# Substitutions in a minibinder for dynein axonemal light chain 1

The binder covers a row of strands and adjoining loops on dynein axonemal light chain 1 from Lymnaeoidea, a surface that mixes aromatic, aliphatic, polar and charged side chains. Nothing here was made or assayed: structures and binding effects alike are computed.

Target: MSKGTSIKDALKQFEDETKEKAKDAKIVKLIGKIPFIEKMDASLSQLEACEHLSLSTNKIEKIANLNGLKHLRVLSLGRNSLKSLAGIEVCNDTLQELWCSYNQIDRFKGITSMKKLKVLYMAHNKVSDLAELGKLSGISTLEDVVLIGNPIEEELSEAGRWFSEFKKKCPKVKKLDGVVFGGDD

Starting binder: MLSLSQIYDILNKKMQEEIKKLSPEEIAEAVKDFLKEYGEPLNETLLKAILGDDEDEKVREIVEEVFKK

Computed backbone of the complex, before any changes:
């Protein structure tokens, strides 16, 4: 028996509160449900009009069932229990912003083929490998990255090398941890 | 001395506790005072990245109040 609020029940609450059909909603926020949502179940696939989905402040462990969200531009998954971004690839053609701070994500597999991703907010996760940052370079649209509080950021910041090493790996990114890179290369 | 990541983690924890209890103006003043105490300039991007969209309308009001002239 599931211990968490189902997506189906959360969407019913959303419809009752907003008086909007989930299928027609451009903004769907299922934040901090009690009990916390644990699974992204198939009820998510009905959200065909959704441009901004938030599931922040739940206990989600895996990304799933985003295949019906053909217009998704912003996905908010902050404060969950994610260890991986696998499953997000179905959004490659549309996703522009991913907000996933305060999870346990340790690699960028899942987002490396994004075609429109501009913003990655991933503060306080578990990225520890410098080579992993190189995987972001394939996302030519990526402009604004937050990685403060990841082990690799903490290590390199202590050595005074965070911004220089990141810039070597991801020269097209314009802003890291709220700091705009200068244009003098 | 605290690292930037530690400062913002403490700030996030305090804001998550207070966001339901205090007005946007009260929280904005607390944010300004906290960051000033640690010698850190205000940074909108870091605030947004750590707060996300929990209480999104209130977070927007807090950010607007912090950065108003």

The 69-residue binder meets this surface with helix 1, helix 3 and the loops flanking helix 3. Every substitution is in the binder. Each mutant is made from and compared with the incumbent, the best design so far.

## N12->M

Is N12->M expected to be affinity-enhancing or affinity-reducing?

Result: Expected to be reducing. In helix 1, N12 hydrogen-bonds to target R79 and rests against target Y102. The mutant cannot be placed reliably on the target, suggesting that a long, nonpolar side chain suits this polar spot poorly. The starting design remains the incumbent.

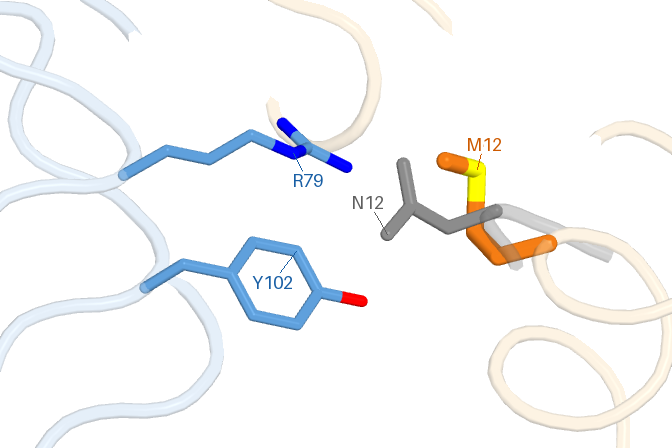
N12->M beside target R79 and Y102, with the old side chain gray, the new one orange and target residues blue. Here and below, any dashes link polar atoms that lie close in one sampled model; the description keeps to bonds found in a majority of the models.

## I10->E

Does I10->E strengthen predicted binding?

Result: No, it stays about the same. Neither side chain at this helix 1 position keeps contact with the target, which may be why the added charge matters little. The substitution is not kept.

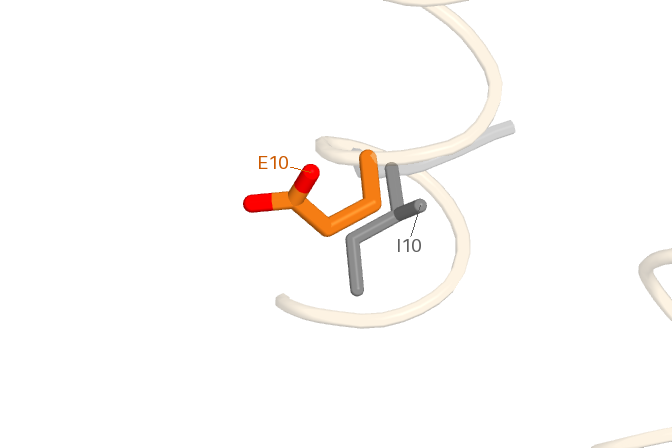
I10->E, with no target residue near enough to draw.

## I50->W

Would the modelled binder bind better or worse after I50->W?

Result: Much worse, apparently. I50, in helix 3, lies against target Y102, and its backbone hydrogen-bonds to target R79. Tryptophan leaves the binding arrangement uncertain, perhaps because its broad ring needs more room than isoleucine. I50 stays.

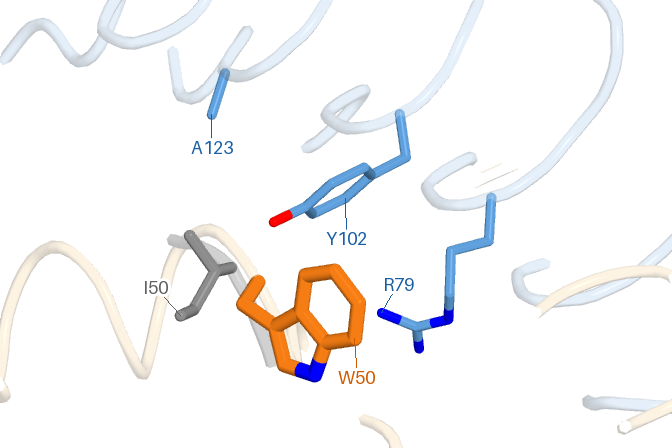
I50->W with target R79, Y102 and A123.

## A49->P

Is A49->P expected to raise or lower affinity?

Result: Expected to lower it sharply. A49 nestles against target Y121 and V146, with a backbone hydrogen bond to target S101. No dependable complex emerges with proline, which lacks a backbone NH and probably distorts helix 3 where it meets the target. A49 stays.

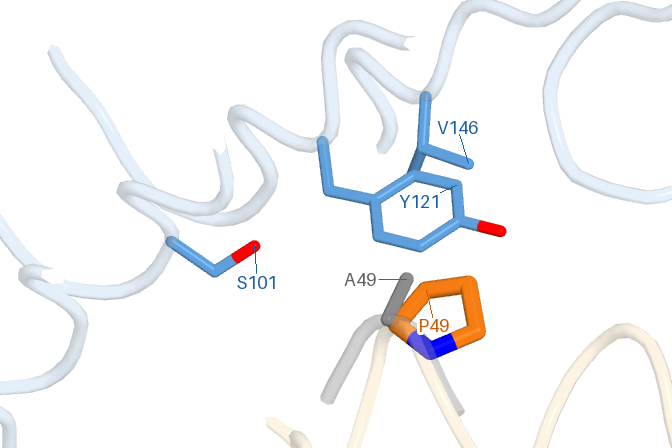
A49->P with target S101, Y121 and V146.

## S5->W

Does S5->W strengthen binding in the model?

Result: No, binding gets far weaker. S5, early in helix 1, touches target I148 and hydrogen-bonds to target E154. The mutant has no well-defined position on the target, plausibly because a large ring cannot fit where the small hydroxyl does. It is discarded.

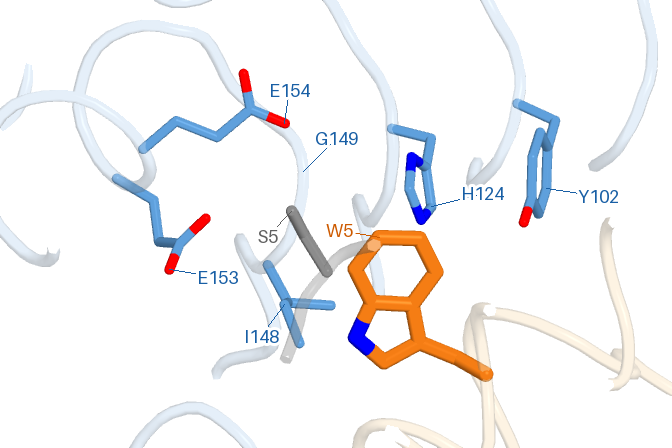
S5->W laid onto the incumbent's pose, near target H124, I148 and E154.

## S5->H

Is the binder predicted to bind better or worse after S5->H?

Result: Far worse. Histidine can donate a hydrogen bond, as S5 does to target E154, yet the placement is again unreliable. Polarity alone seems insufficient, and the position probably needs something small. S5 stays.

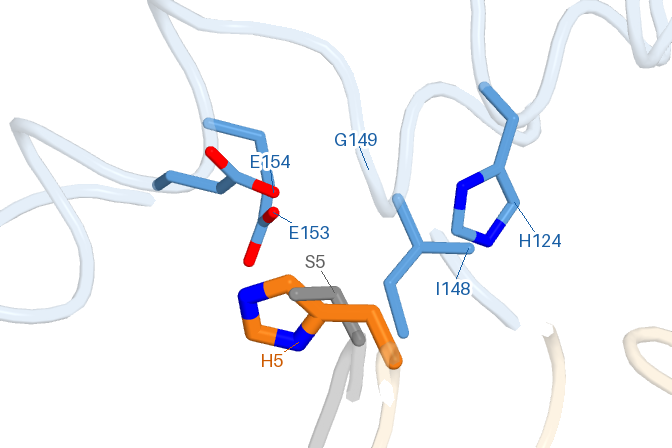
S5->H near target H124, I148 and E154.

## L4->Q/D9->E/D56->A

Is L4->Q/D9->E/D56->A expected to enhance or reduce affinity?

Result: Expected to reduce it. In helix 1, Q4 gives up leucine's hydrophobic contact with target I148, while the longer E9 still touches target H124 but loses the hydrogen bond to target Y102. In the loop, A56 drops the salt bridge to target K29, which binder D54 takes over. Binder S5 also lets go of target E154. The cost cannot be assigned to one substitution, and none is kept.

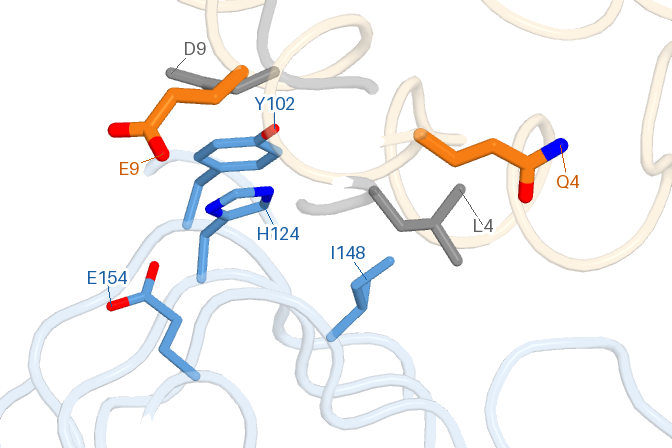
D9->E and L4->Q with target Y102, H124, I148 and E154.

## I50->F/L51->F

Does I50->F/L51->F strengthen computed binding?

Result: No, binding gets weaker. Both helix 3 positions keep their backbone hydrogen bonds to target R79. F50 reaches beyond target Y102 to A123, H124 and I148, but binder L46 loses its contact with I148. The ring may crowd out a useful neighbour, although F51 could share the blame. Both are discarded.

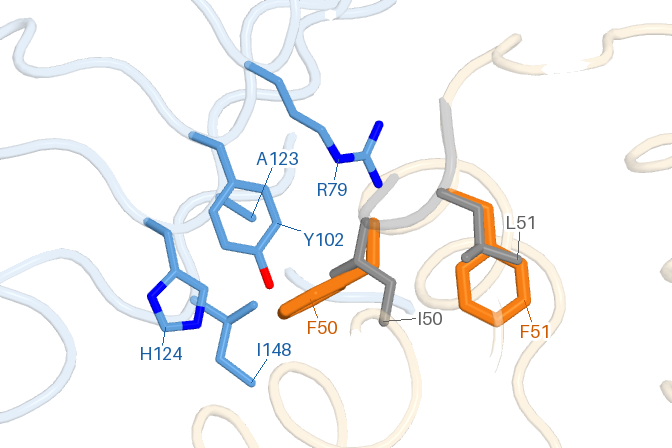
I50->F/L51->F with target R79, Y102, A123, H124 and I148.

## L4->I/S5->L/D9->V

Would predicted binding be better or worse after L4->I/S5->L/D9->V?

Result: Much worse. The substitutions reshape the helix 1 contact with target I148 and remove the groups that hydrogen-bond to target E154 and Y102. The model finds no convincing complex. This face of the helix probably needs its polar groups, and the incumbent stands.

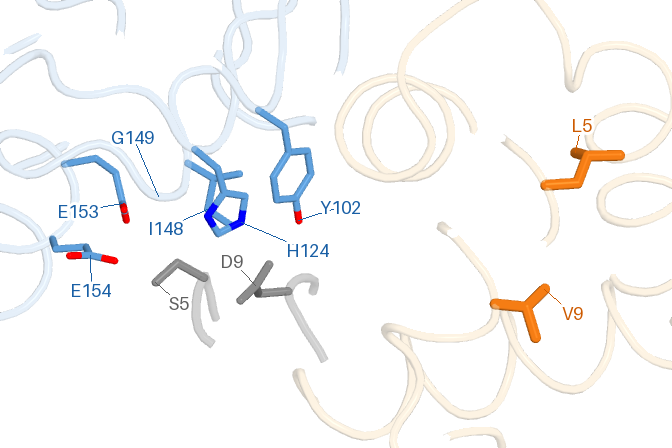
S5->L and D9->V laid onto the incumbent's pose, near target Y102, H124, I148 and E154.

## D9->E/I50->Q/D56->S

Is D9->E/I50->Q/D56->S expected to be affinity-enhancing or affinity-reducing?

Result: Expected to be strongly reducing. The mutant lengthens D9 and makes I50 polar, both beside target Y102, and removes the charge that pairs with target K29. Its placement is uncertain. Disturbing the neighbours of Y102 is a plausible cause, but no substitution is isolated and none is kept.

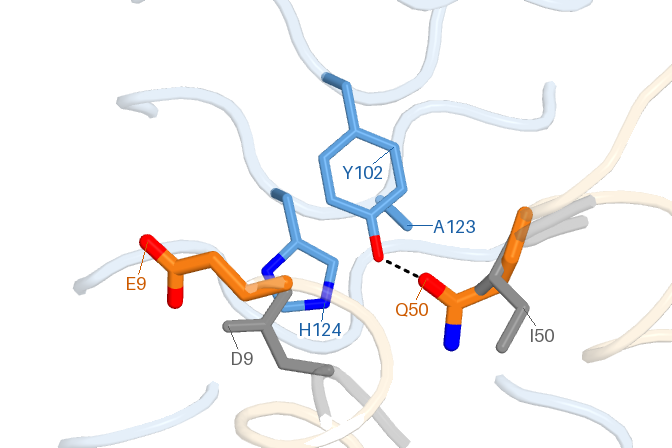
I50->Q and D9->E with target Y102, A123 and H124.

## M15->F

Does M15->F strengthen predicted binding?

Result: Yes, it does. Neither residue at this helix 1 position holds a contact with the target, though binder S5 gains a backbone hydrogen bond to target H124. The effect appears indirect, perhaps through the binder's own packing. This mutant becomes the incumbent.

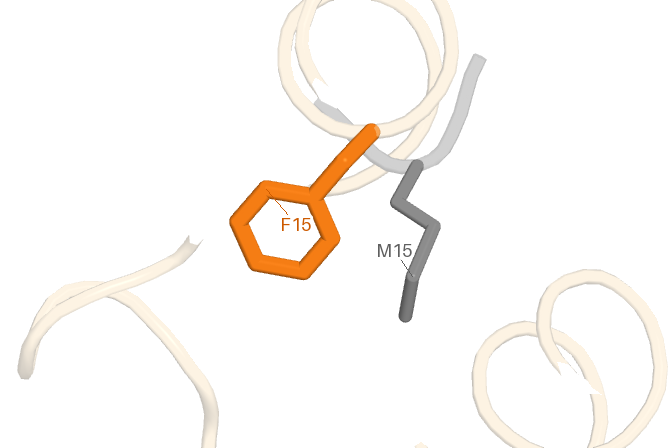
M15->F, with no target residue within drawing range.

## L2->K/Q16->R/D53->Y

Would the modelled binder bind better or worse after L2->K/Q16->R/D53->Y?

Result: Better. Position 2, near the N terminus, stays off the target. In helix 1, R16 lies against target R79 as glutamine did, despite their like charges. In the loop, Y53 trades aspartate's hydrogen bonds to target H52, S54, S56 and S76 for an aromatic contact with target W99, which D53 also touched.

The loop's partners shift: binder D54 hydrogen-bonds to target S76 and leaves T57, and binder E55 forms a salt bridge with target R79. Binder N43 gains a hydrogen bond to the backbone of target D177, while binder S5 and L51 lose their backbone bonds. Aromatic packing and the new salt bridge may explain the gain, but credit belongs to the set, which joins F15 in the incumbent.

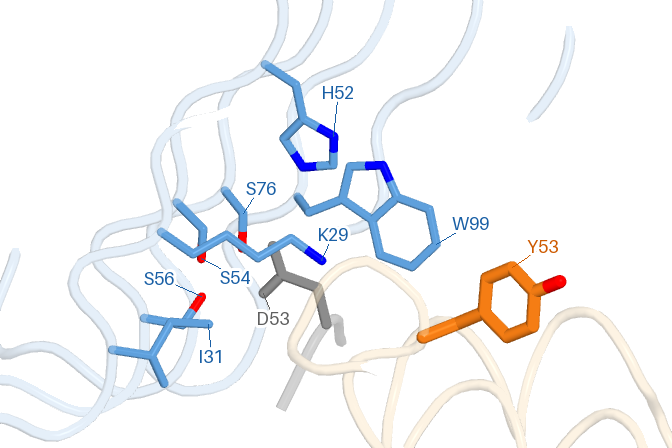
D53->Y near target H52, S54, S56, S76 and W99.

## D9->S/R16->E/D54->K

Is D9->S/R16->E/D54->K expected to raise or lower affinity?

Result: Expected to lower it greatly. E16 could in principle attract target R79, but the mutant also replaces D9, the partner of target Y102, and reverses the charge of D54, which sits by target S76 and W99. No reliable complex results. Losing the aspartates may outweigh any benefit, and the set is discarded.

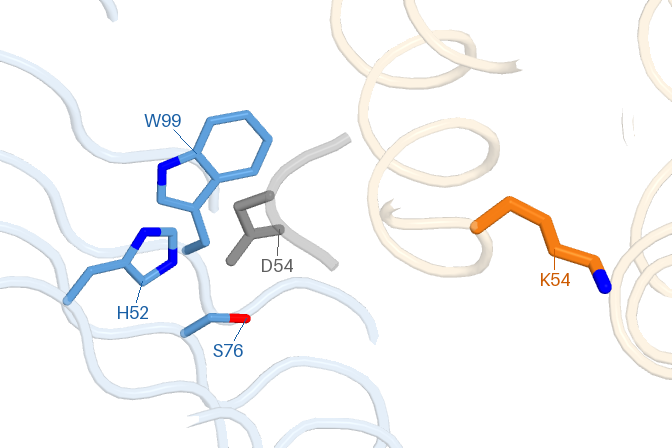
D54->K laid onto the incumbent's pose, with target H52, S76 and W99.

## K48->M/D56->Y

Does K48->M/D56->Y strengthen binding in the model?

Result: No, binding gets much weaker. M48, in helix 3, touches target W99 as lysine does in the incumbent. In the loop, D56 only grazes target I31, and Y56 finds no lasting partner. Binder D54 loses its hydrogen bond to target S76, but binder S5 and L51 regain backbone bonds, so the contacts do not explain so large a drop. Neither substitution is kept.

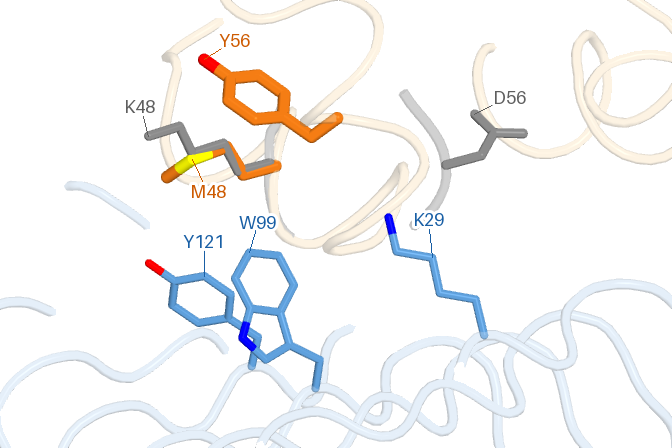
K48->M/D56->Y with target K29, W99 and Y121.

## I10->E/N12->S/E18->N

Is the binder predicted to bind better or worse after I10->E/N12->S/E18->N?

Result: Neither, it should be similar. Positions 10 and 18 of helix 1 stay clear of the target. The incumbent's N12 now only touches target Y102, whereas S12 hydrogen-bonds to target R79. A small polar residue appears acceptable here, but the incumbent is unchanged.

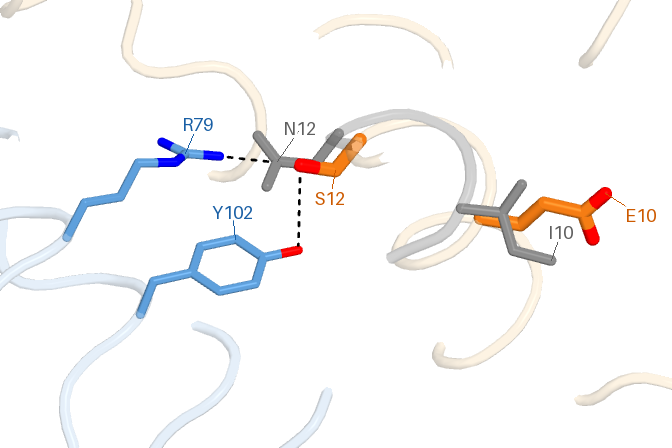
N12->S and I10->E with target R79 and Y102.

## P24->V/A30->G

Is P24->V/A30->G expected to enhance or reduce affinity?

Result: Expected to enhance it. Both positions lie in helix 2 and have no lasting target contact before or after. Binder E55 gains a hydrogen bond to target S56, possibly through a small shift of the fold, though the contacts leave the cause open. Both substitutions enter the incumbent.

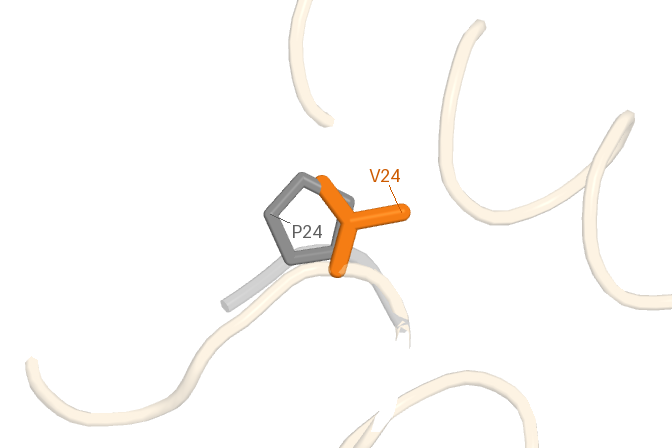
P24->V, with no target residue close enough to show.

## A49->V/D54->M/E55->D

Does A49->V/D54->M/E55->D strengthen computed binding?

Result: No, binding gets far weaker. V49 still touches target Y121 and V146 but loses the backbone hydrogen bond to target S101. M54 lies against target W99 and Y121, giving up aspartate's hydrogen bonds to target H52 and S76. The shorter D55 hydrogen-bonds to target S54 instead of S56 and loses the salt bridge to target R79. Binder D9 also lets go of target Y102. The added hydrophobic contact probably cannot repay these polar losses, and the set is discarded.

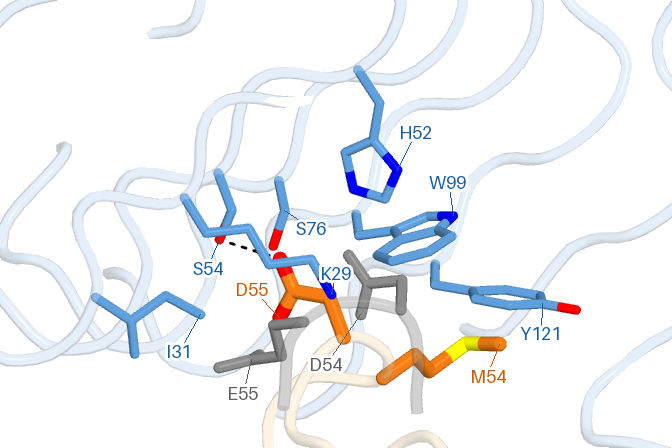
E55->D and D54->M near target K29, H52, S54, S76, W99 and Y121.

## The resulting design

The best design carries L2->K/M15->F/Q16->R/P24->V/A30->G/D53->Y. It is predicted to bind far better than the starting binder, and its modelled interface is well defined.

Final binder: MKSLSQIYDILNKKFREEIKKLSVEEIAEGVKDFLKEYGEPLNETLLKAILGYDEDEKVREIVEEVFKK

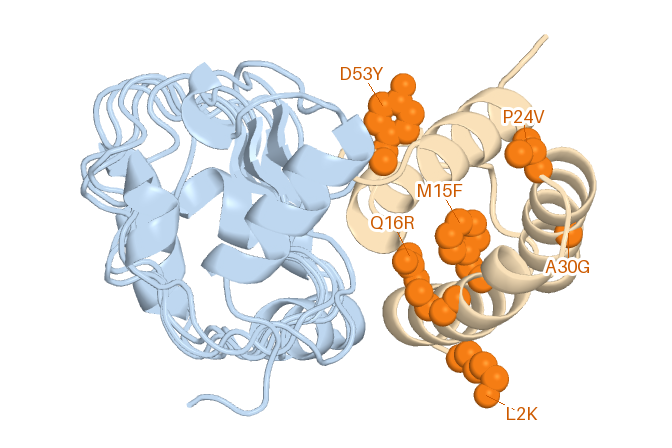
The whole final complex, with the target pale blue, the binder pale orange and the side chains that differ from the start as orange spheres.

## What this target wants

On binder helix 1, the predictions favor a hydrophobic L4 against target I148, a small hydroxyl at S5 for target E154, the short acid D9 for target Y102, and a small polar residue at 12.

On binder helix 3, they favor a small A49 against target Y121 and V146 and a medium aliphatic I50, which ends up against target H124. Binder N43, T45 and L46, never varied, hold the patch around target V146, K175 and D177.

In the following loop, the favored combination is an aromatic Y53, joining binder K48 against target W99, with acidic D54 bonding to target S76 and the longer E55 reaching target R79. Much of this evidence comes from grouped substitutions, so individual preferences are tentative.

The predictions disfavor rings at binder positions 5 and 50, proline at 49, methionine at 12, and sets that strip the polar groups from helix 1 or the loop. They also favor looking beyond the contact surface, since F15 and the V24/G30 pair improve modelled binding with no lasting target contact of their own.